# Side-chain replacements in a minibinder against a Lactobacillaceae nucleotide kinase

The binder covered a mostly helical patch on a nucleotide kinase from Lactobacillaceae. One stretch of this surface presented valine, threonine and glutamate side chains, and the other a nonpolar run of isoleucine, proline and alanine.

Target sequence: MTGLIVMEKTLYFIGGPMGAGKTAVSKVLLQQLPNAVMLDGDWCWVMDPFVVNEQTKTMVIGNIHHLLNAFIAEPDLKNIIFCWVMDEQTIIDTVLAGLTLENVALVNISLVPSVTKLTENITADVQNGIRTAEAIPAAIARLPKFAMVDSIKLDTTHLSPLEAAGKIRQLSTGR

Starting sequence of the 63-residue binder: MNPNMLIPLQAQAESYGFTEEQYEELLEALAYKLGEDFSTKPPLEVARAVDELVKTGKVKSNR

In silico complex, binder last:
Amino acid sequence: MTGLIVMEKTLYFIGGPMGAGKTAVSKVLLQQLPNAVMLDGDWCWVMDPFVVNEQTKTMVIGNIHHLLNAFIAEPDLKNIIFCWVMDEQTIIDTVLAGLTLENVALVNISLVPSVTKLTENITADVQNGIRTAEAIPAAIARLPKFAMVDSIKLDTTHLSPLEAAGKIRQLSTGR
Amino acid sequence: MNPNMLIPLQAQAESYGFTEEQYEELLEALAYKLGEDFSTKPPLEVARAVDELVKTGKVKSNR
């Protein structure tokens, strides 16, 4: 029966420390993948004042679940890109646990550049007024944590966002 | 040492698989290359200096 086509969607998790290029890589993927949508987990924390407690954490996770499930349910969307630091397996598990994934393939990538490359990226951000110098040690302290999460590690030290996105797309076709 | 320098330097040494002895050799090589006050230099300058020291064999890498 050729009239029954199972619609398959792909969910991309793009992890990595601050300054690893998650947003840039995700935006390239968004432009290159058909019928794509992007959510950055940090958008769910855009608030003033910045209040972090158990209630706001629960709210943010709930909003992430709601948005990702809405994208999964939308017939016109095929490729869903979620970028967030995700340096602990519990974070990844918590996000996945609230999602409806019956016909969804997961491609879970962590961007892991060298210490020097990460420092270079954040230094440029500091020079552009986007971040403070304290972001450098904060981001680098998180870098080793990615070895302990269940993700494919992509060394982006010598990759442009275009090259990194290309490699990620290759992983989704080899599923 | 300044925490803004200590954390990146230790992480970089770990990425090369340095032992405690090799880390001490790295600190001596940095002091020679950048001056005894290298911890006051910009973090990117220090990070690049470490990579160069490993690349040129001035400090032996385990990885």

All structures and outcomes were computed rather than measured, with the effect of each replacement inferred from the predicted interface.

In helix 1 of the starting binder, I7 lay against target P137 and A141, P8 met P137 and I140, and Q12 touched V115 and hydrogen-bonded to T116. In helix 3, L44 rested on target T119 and E120, R48 formed a salt bridge with E120, and both D51 and the backbone of A47 hydrogen-bonded to T116. Each round altered the best binder so far, called the template, and was compared with it.

## 1. P3R

P3, in helix 1, had no stable contact with the target. Its replacement by arginine ranked about the same, and the starting design remained the template. R3 found no lasting partner either, suggesting that this position lay outside the interface.

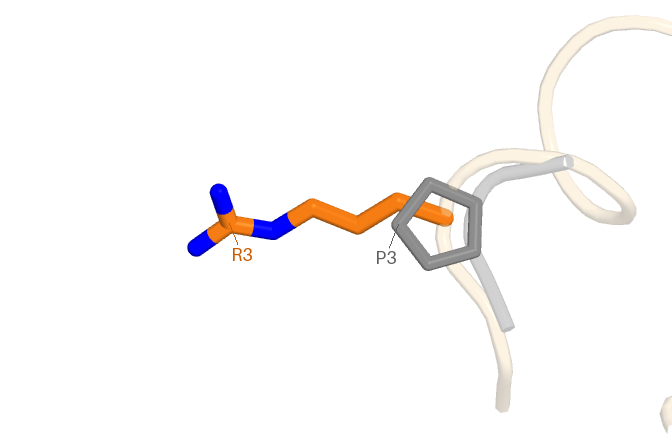
P3R, with the old side chain in gray and the new one in orange; target residues, blue in the close-ups, are too distant to be drawn here. Only one of the repeated predictions is pictured each time, with dashes for its possible hydrogen bonds; only those that persist from model to model count as bonds in the text.

## 2. S15E

Glutamate replaced S15, a helix 1 residue that made no consistent contact with the kinase. The variant was predicted to bind far more tightly and became the template. E15 lay against target S114 and V115 and hydrogen-bonded to the V115 backbone, while binder P8 lost its contact with P137. The longer side chain probably brought a hydrogen-bond acceptor within reach of a backbone amide.

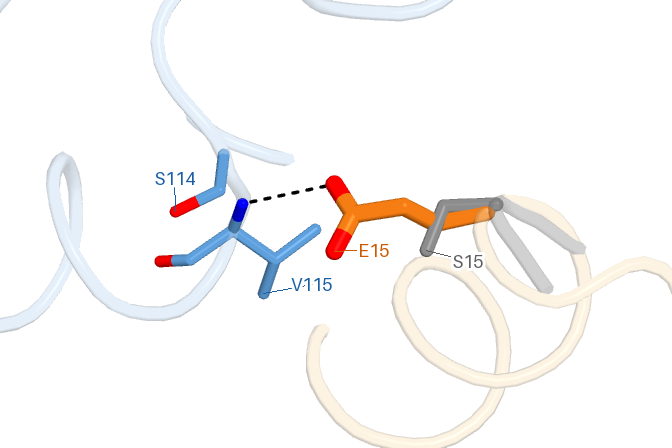
S15E beside target S114 and V115.

## 3. E14L

E14 in helix 1, which only grazed target P144, was changed to leucine. This design ranked worse and was set aside. L14 did settle against P144, so the contacts did not explain the decline.

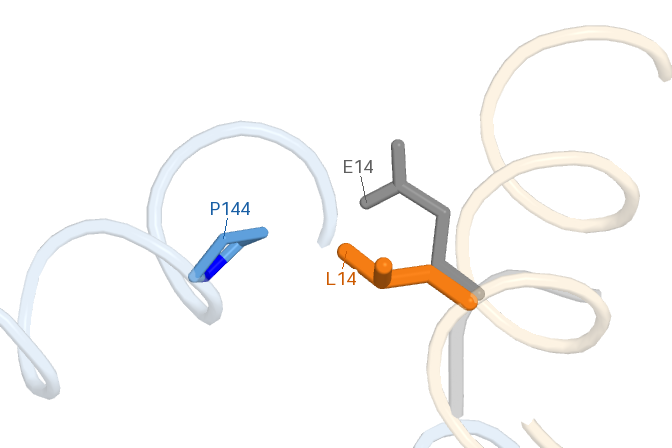
E14L with target P144.

## 4. A47Y

The small helix 3 residue A47, which sat against target T116, was replaced by tyrosine. Predicted binding was far weaker, and the template was kept. The binder could no longer be placed reliably on the target. Helix 3 approached the kinase closely here and probably left no room for an aromatic ring.

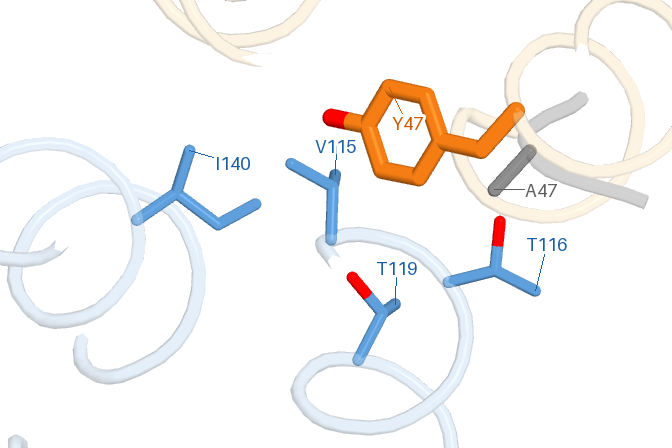
A47Y among target V115, T116, T119 and I140.

## 5. L44F/A47S

This round changed two helix 3 residues: L44, which touched target T119, E120 and T123, and A47, which touched T116. The pair ranked far worse and was dropped. No dependable binding arrangement emerged. A bulkier residue at 44 or a hydroxyl at 47 could have disturbed the close fit, but their effects could not be separated.

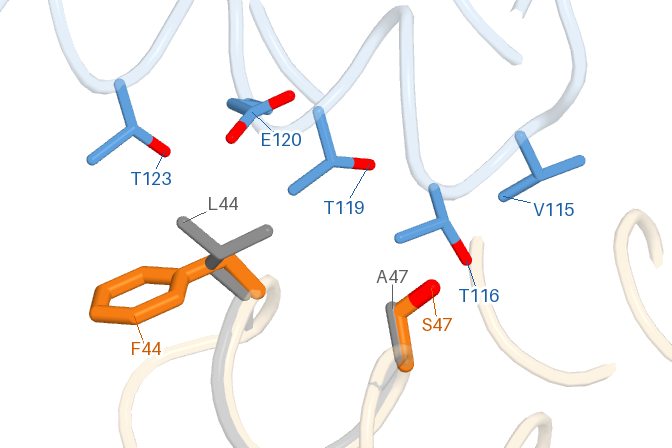
L44F/A47S laid onto the template's pose, with target V115, T116, T119, E120 and T123.

## 6. Q12F

Phenylalanine replaced Q12 of helix 1, which had touched target V115 and hydrogen-bonded to T116. The design ranked better, giving a new template with Q12F/S15E. F12 kept the V115 contact without the hydrogen bond. Elsewhere, binder P8 regained target P137, while binder N4 lost P137 and I7 lost both P137 and A141. Covering the valine with a broad nonpolar ring apparently outweighed these losses.

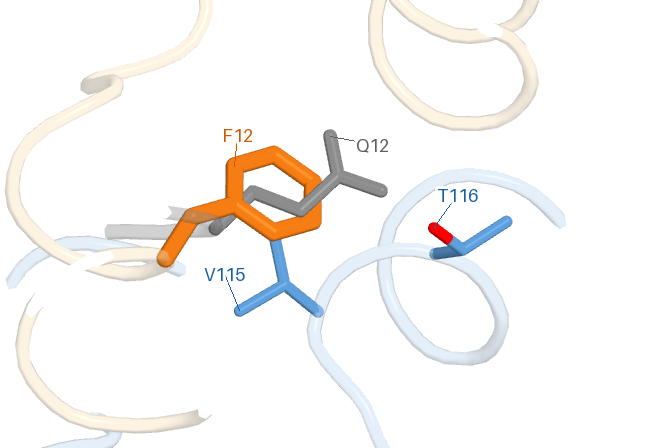
Q12F next to target V115 and T116.

## 7. F12I/R48E

Isoleucine replaced F12, which rested on target V115, and glutamate replaced R48, the helix 3 salt-bridge partner of target E120. The variant was expected to bind far more weakly and was not retained. I12 touched V115 and I140, while E48 put a negative charge near E120. Binder E15 lost S114 and its hydrogen bond to V115, and A47 lost its packing against T116. New contacts formed from P8 to target A141 and from E15 to target L143. Charge repulsion was a plausible cause, although the branched isoleucine could also have shifted helix 1.

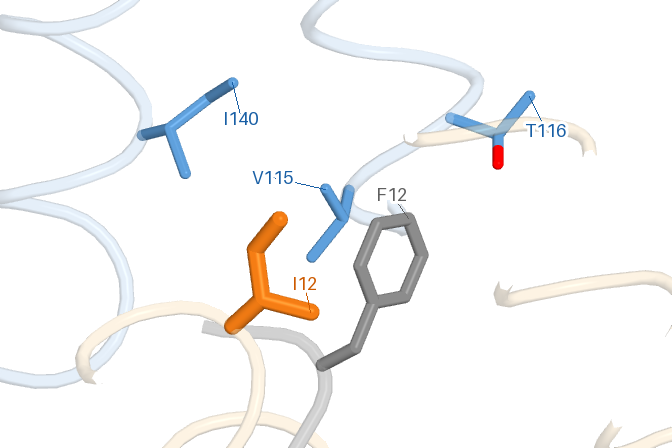
F12I with target V115, T116 and I140.

## 8. P8D

P8 in helix 1, which lay against target P137 and I140, was changed to aspartate. The result ranked far worse, leaving the template unchanged. The modelled placement of the binder became uncertain. A carboxylate would be costly to bury against these nonpolar residues, which probably accounted for the loss.

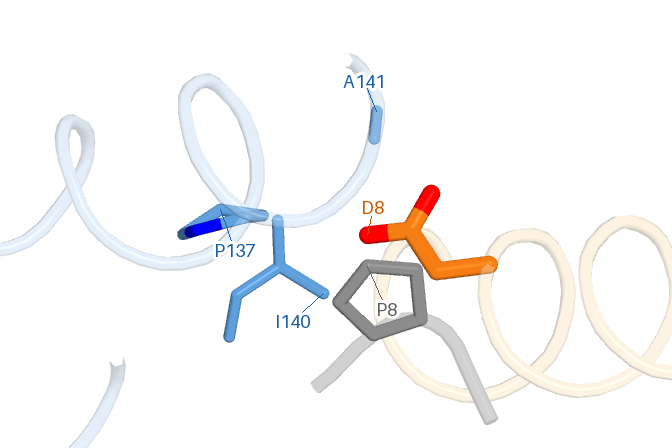
P8D superimposed on the template's pose, near target P137, I140 and A141.

## 9. F12S/D51S

Serine replaced both F12, which contacted target V115, and helix 3 residue D51, which touched and hydrogen-bonded to target T116. Far weaker binding was predicted, and neither change was kept. The complex had no trustworthy geometry from which to read contacts. Both side chains had been shortened, so lost nonpolar cover, a lost hydrogen bond or both could have been responsible.

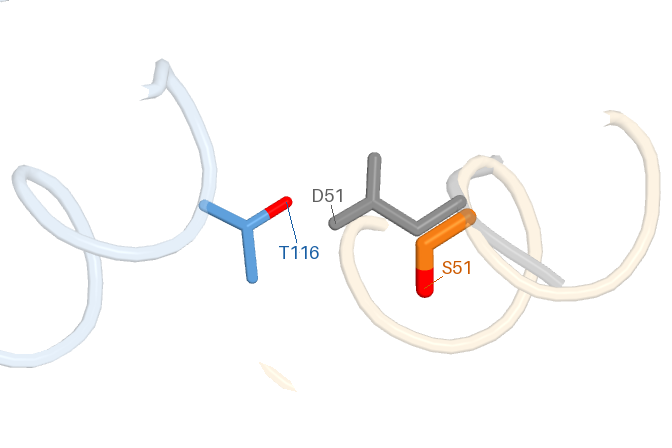
D51S and target T116, with the variant laid onto the template's pose.

## 10. A11R

A11, a helix 1 residue in contact with target V115, was replaced by arginine. This variant ranked far worse and was discarded. Its position on the kinase was poorly defined. A long, charged side chain probably could not fit the nonpolar space occupied by the alanine methyl group.

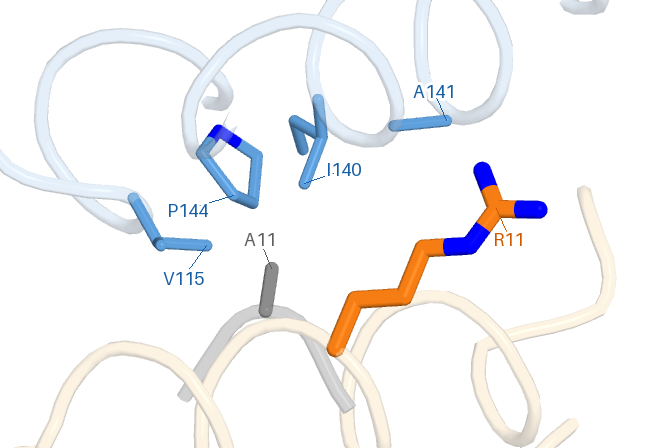
A11R overlaid on the template's pose, among target V115, I140, A141 and P144.

## 11. L6V/P8I

Two replacements were made in helix 1, at L6, which only brushed target P137, and at P8, which met P137 and I140. The design was predicted to bind far more tightly, and the template now carried L6V/P8I/Q12F/S15E. V6 had no persistent contact, whereas I8 lay against I140. Binder N4 recovered its contact with P137, and I7 returned to P137 and A141. Isoleucine offers a nonpolar side chain and the backbone amide hydrogen that proline lacks, so it may have seated the helix better. Neither replacement was tested alone, however.

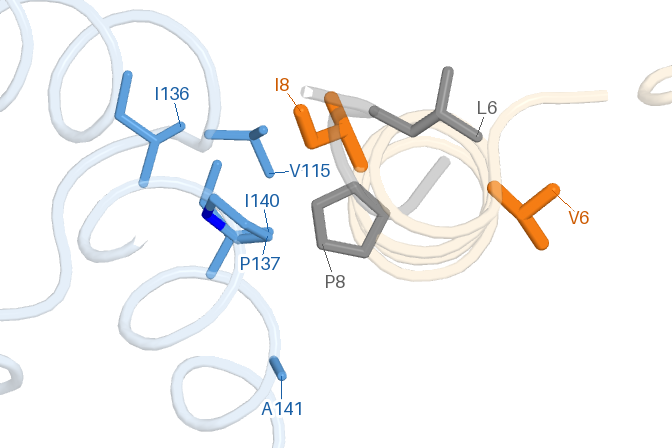
L6V/P8I with target V115, I136, P137, I140 and A141.

## 12. D51A

Alanine replaced D51, the helix 3 residue hydrogen-bonded to target T116. The variant ranked far worse and was not carried forward. A51 scarcely reached T116, and a new contact between binder A47 and target T119 did not compensate. This single replacement suggested that the bond from the carboxylate to the threonine was an important anchor.

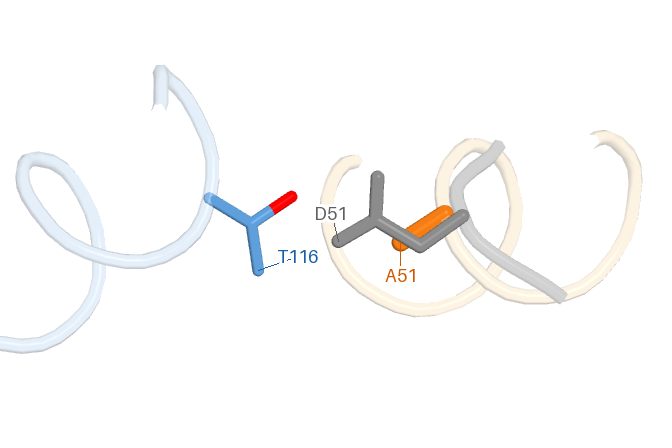
D51A beside target T116.

## 13. P43K

P43 in helix 3, which rested on target I136, was changed to lysine. Computed binding was much weaker, so the proline stayed. K43 still touched I136, and the contacts gave no clear explanation. A compact, rigid proline may have suited the early part of this helix and its nonpolar neighbor better than a flexible, charged residue.

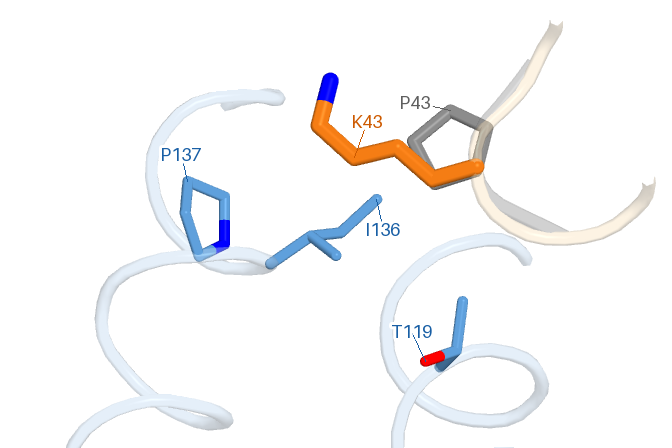
P43K with target T119, I136 and P137.

## 14. F12A/S39D

F12, which in this template touched target V115 and T116, was changed to alanine, and S39, a loop residue without a regular target partner, to aspartate. The combination ranked worse and was set aside. A12 made only marginal contact with V115, D39 remained unengaged, and binder I7 gained target I140. Reduced cover of V115 was the likelier cause, though an effect of the loop charge was not excluded.

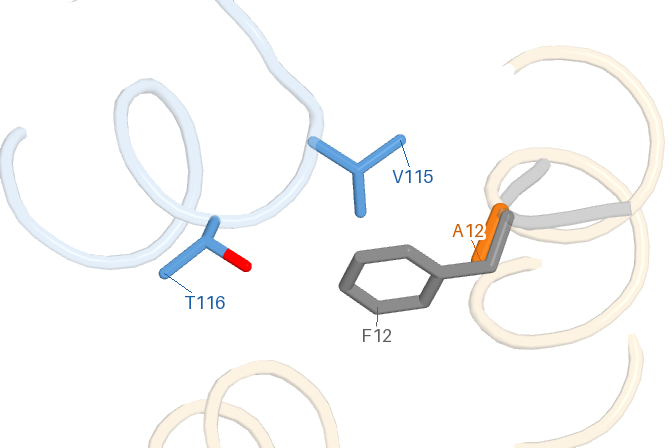
F12A next to target V115 and T116.

## 15. E15F

Phenylalanine replaced E15, which lay against target S114 and V115 and hydrogen-bonded to the V115 backbone. The prediction was for far weaker binding, and the template stood. F15 made no sustained contact with the kinase. Its ring could not replace the carboxylate as an acceptor, which suggested that this site called for polar chemistry more than bulk.

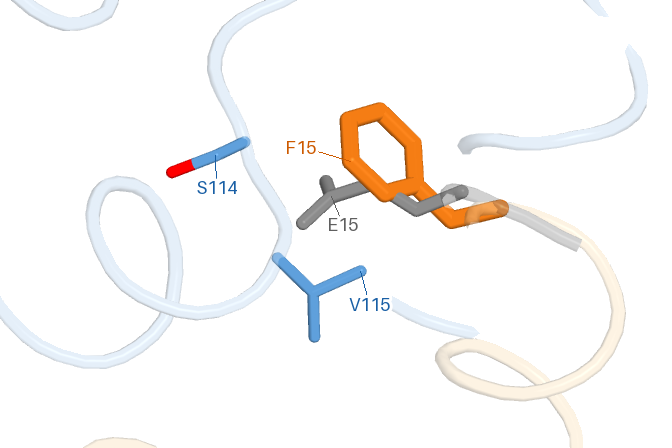
E15F with target S114 and V115.

## 16. R48K

R48, salt-bridged to target E120, was replaced by lysine, which also carries a positive charge. The ranking was essentially unchanged, and the template kept arginine. K48 lacked the salt bridge and only skimmed target T116. The bridge itself therefore appeared to contribute little.

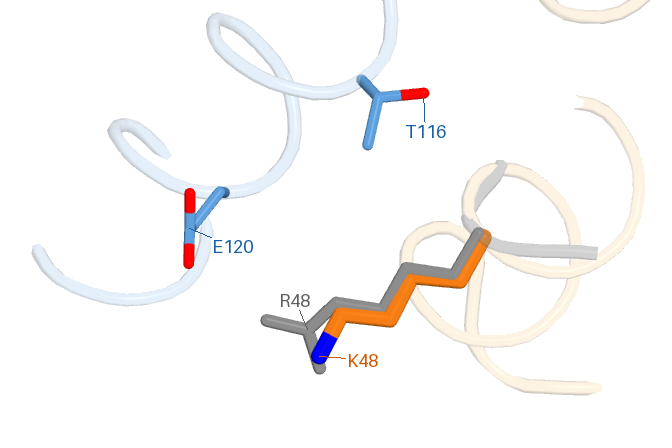
R48K near target T116 and E120.

## 17. F12N/P43T

Asparagine replaced F12, which covered target V115 and T116, and threonine replaced P43, which contacted target I136. Together they ranked far worse and were dropped. N12 retained only V115, while T43 touched T119 and I136. Binder R48 gained packing against target E120, but I7 lost P137 and L44 lost T123. Both replacements put polar groups against nonpolar target residues, and either could have contributed.

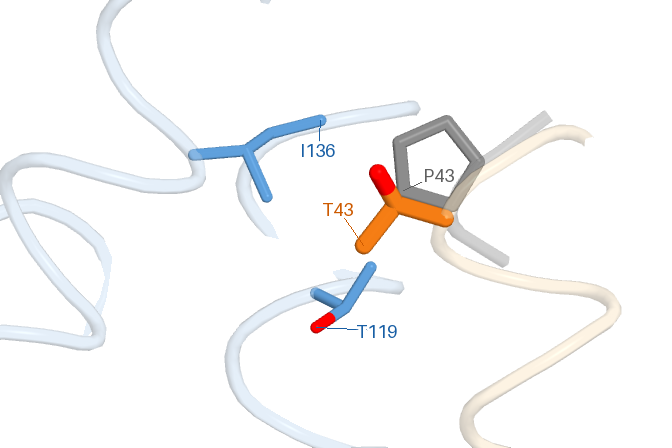
P43T with target T119 and I136.

## 18. E15D

E15, the partner of target S114 and V115, was changed to aspartate, which has the same charge and one fewer methylene group. The variant was predicted to bind far more weakly, so glutamate was retained. D15 hardly reached V115 and made no hydrogen bond to its backbone. Together with the serine and phenylalanine results, this implied that the position needed both an acceptor and enough length to deliver it.

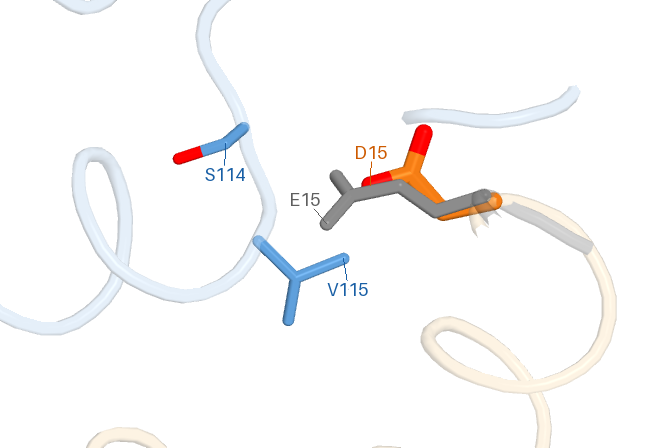
E15D beside target S114 and V115.

## 19. F12H/R48K

Histidine replaced F12, which lay on target V115 and T116, and lysine replaced R48, which paired with target E120. This design ranked worse and was not adopted. H12 kept only the V115 contact, and K48 made glancing contact with T116. Because R48K alone had been neutral on the same template, the decline pointed to F12H, whose smaller, more polar ring probably covered the valine less well.

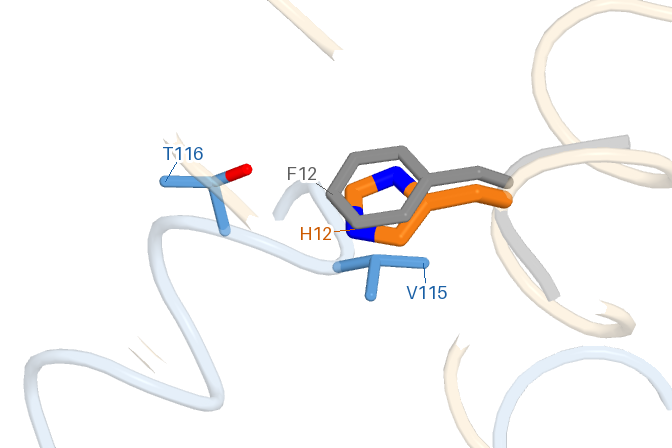
F12H with target V115 and T116.

## The best design and the target's preferences

The best design was the template from round 11, carrying L6V/P8I/Q12F/S15E. It ranked far better than the start, and its interface was predicted with confidence.

Final sequence: MNPNMVIILQAFAEEYGFTEEQYEELLEALAYKLGEDFSTKPPLEVARAVDELVKTGKVKSNR

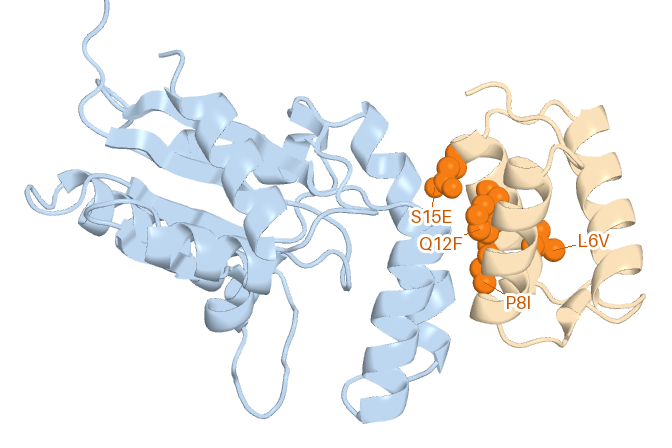
The whole final complex, with the target in pale blue, the binder in pale orange and side chains that differ from the start as orange spheres.

On binder helix 1, the predictions favored a largely nonpolar face with a polar anchor. N4, I7 and I8 covered target P137, I140 and A141, although the benefit of I8 was seen only together with V6. Target V115 was best served by a small alanine at 11, phenylalanine at 12 and a glutamate at 15 long enough to reach its backbone.

On helix 3, they favored proline at 43 against target I136, and alanine at 47 and a hydrogen-bonding aspartate at 51 against T116. Binder L44 spanned T119, E120 and T123 but was never varied alone. Position 48 accepted arginine or lysine, while glutamate there appeared only in a pair that ranked far worse.

The predictions argued against aspartate at 8, arginine at 11 and lysine at 43, all of which brought charge to nonpolar surface. They also disfavored a bulky ring at 47, leucine at 14, a shorter or nonpolar residue at 15, and removal of the carboxylate at 51.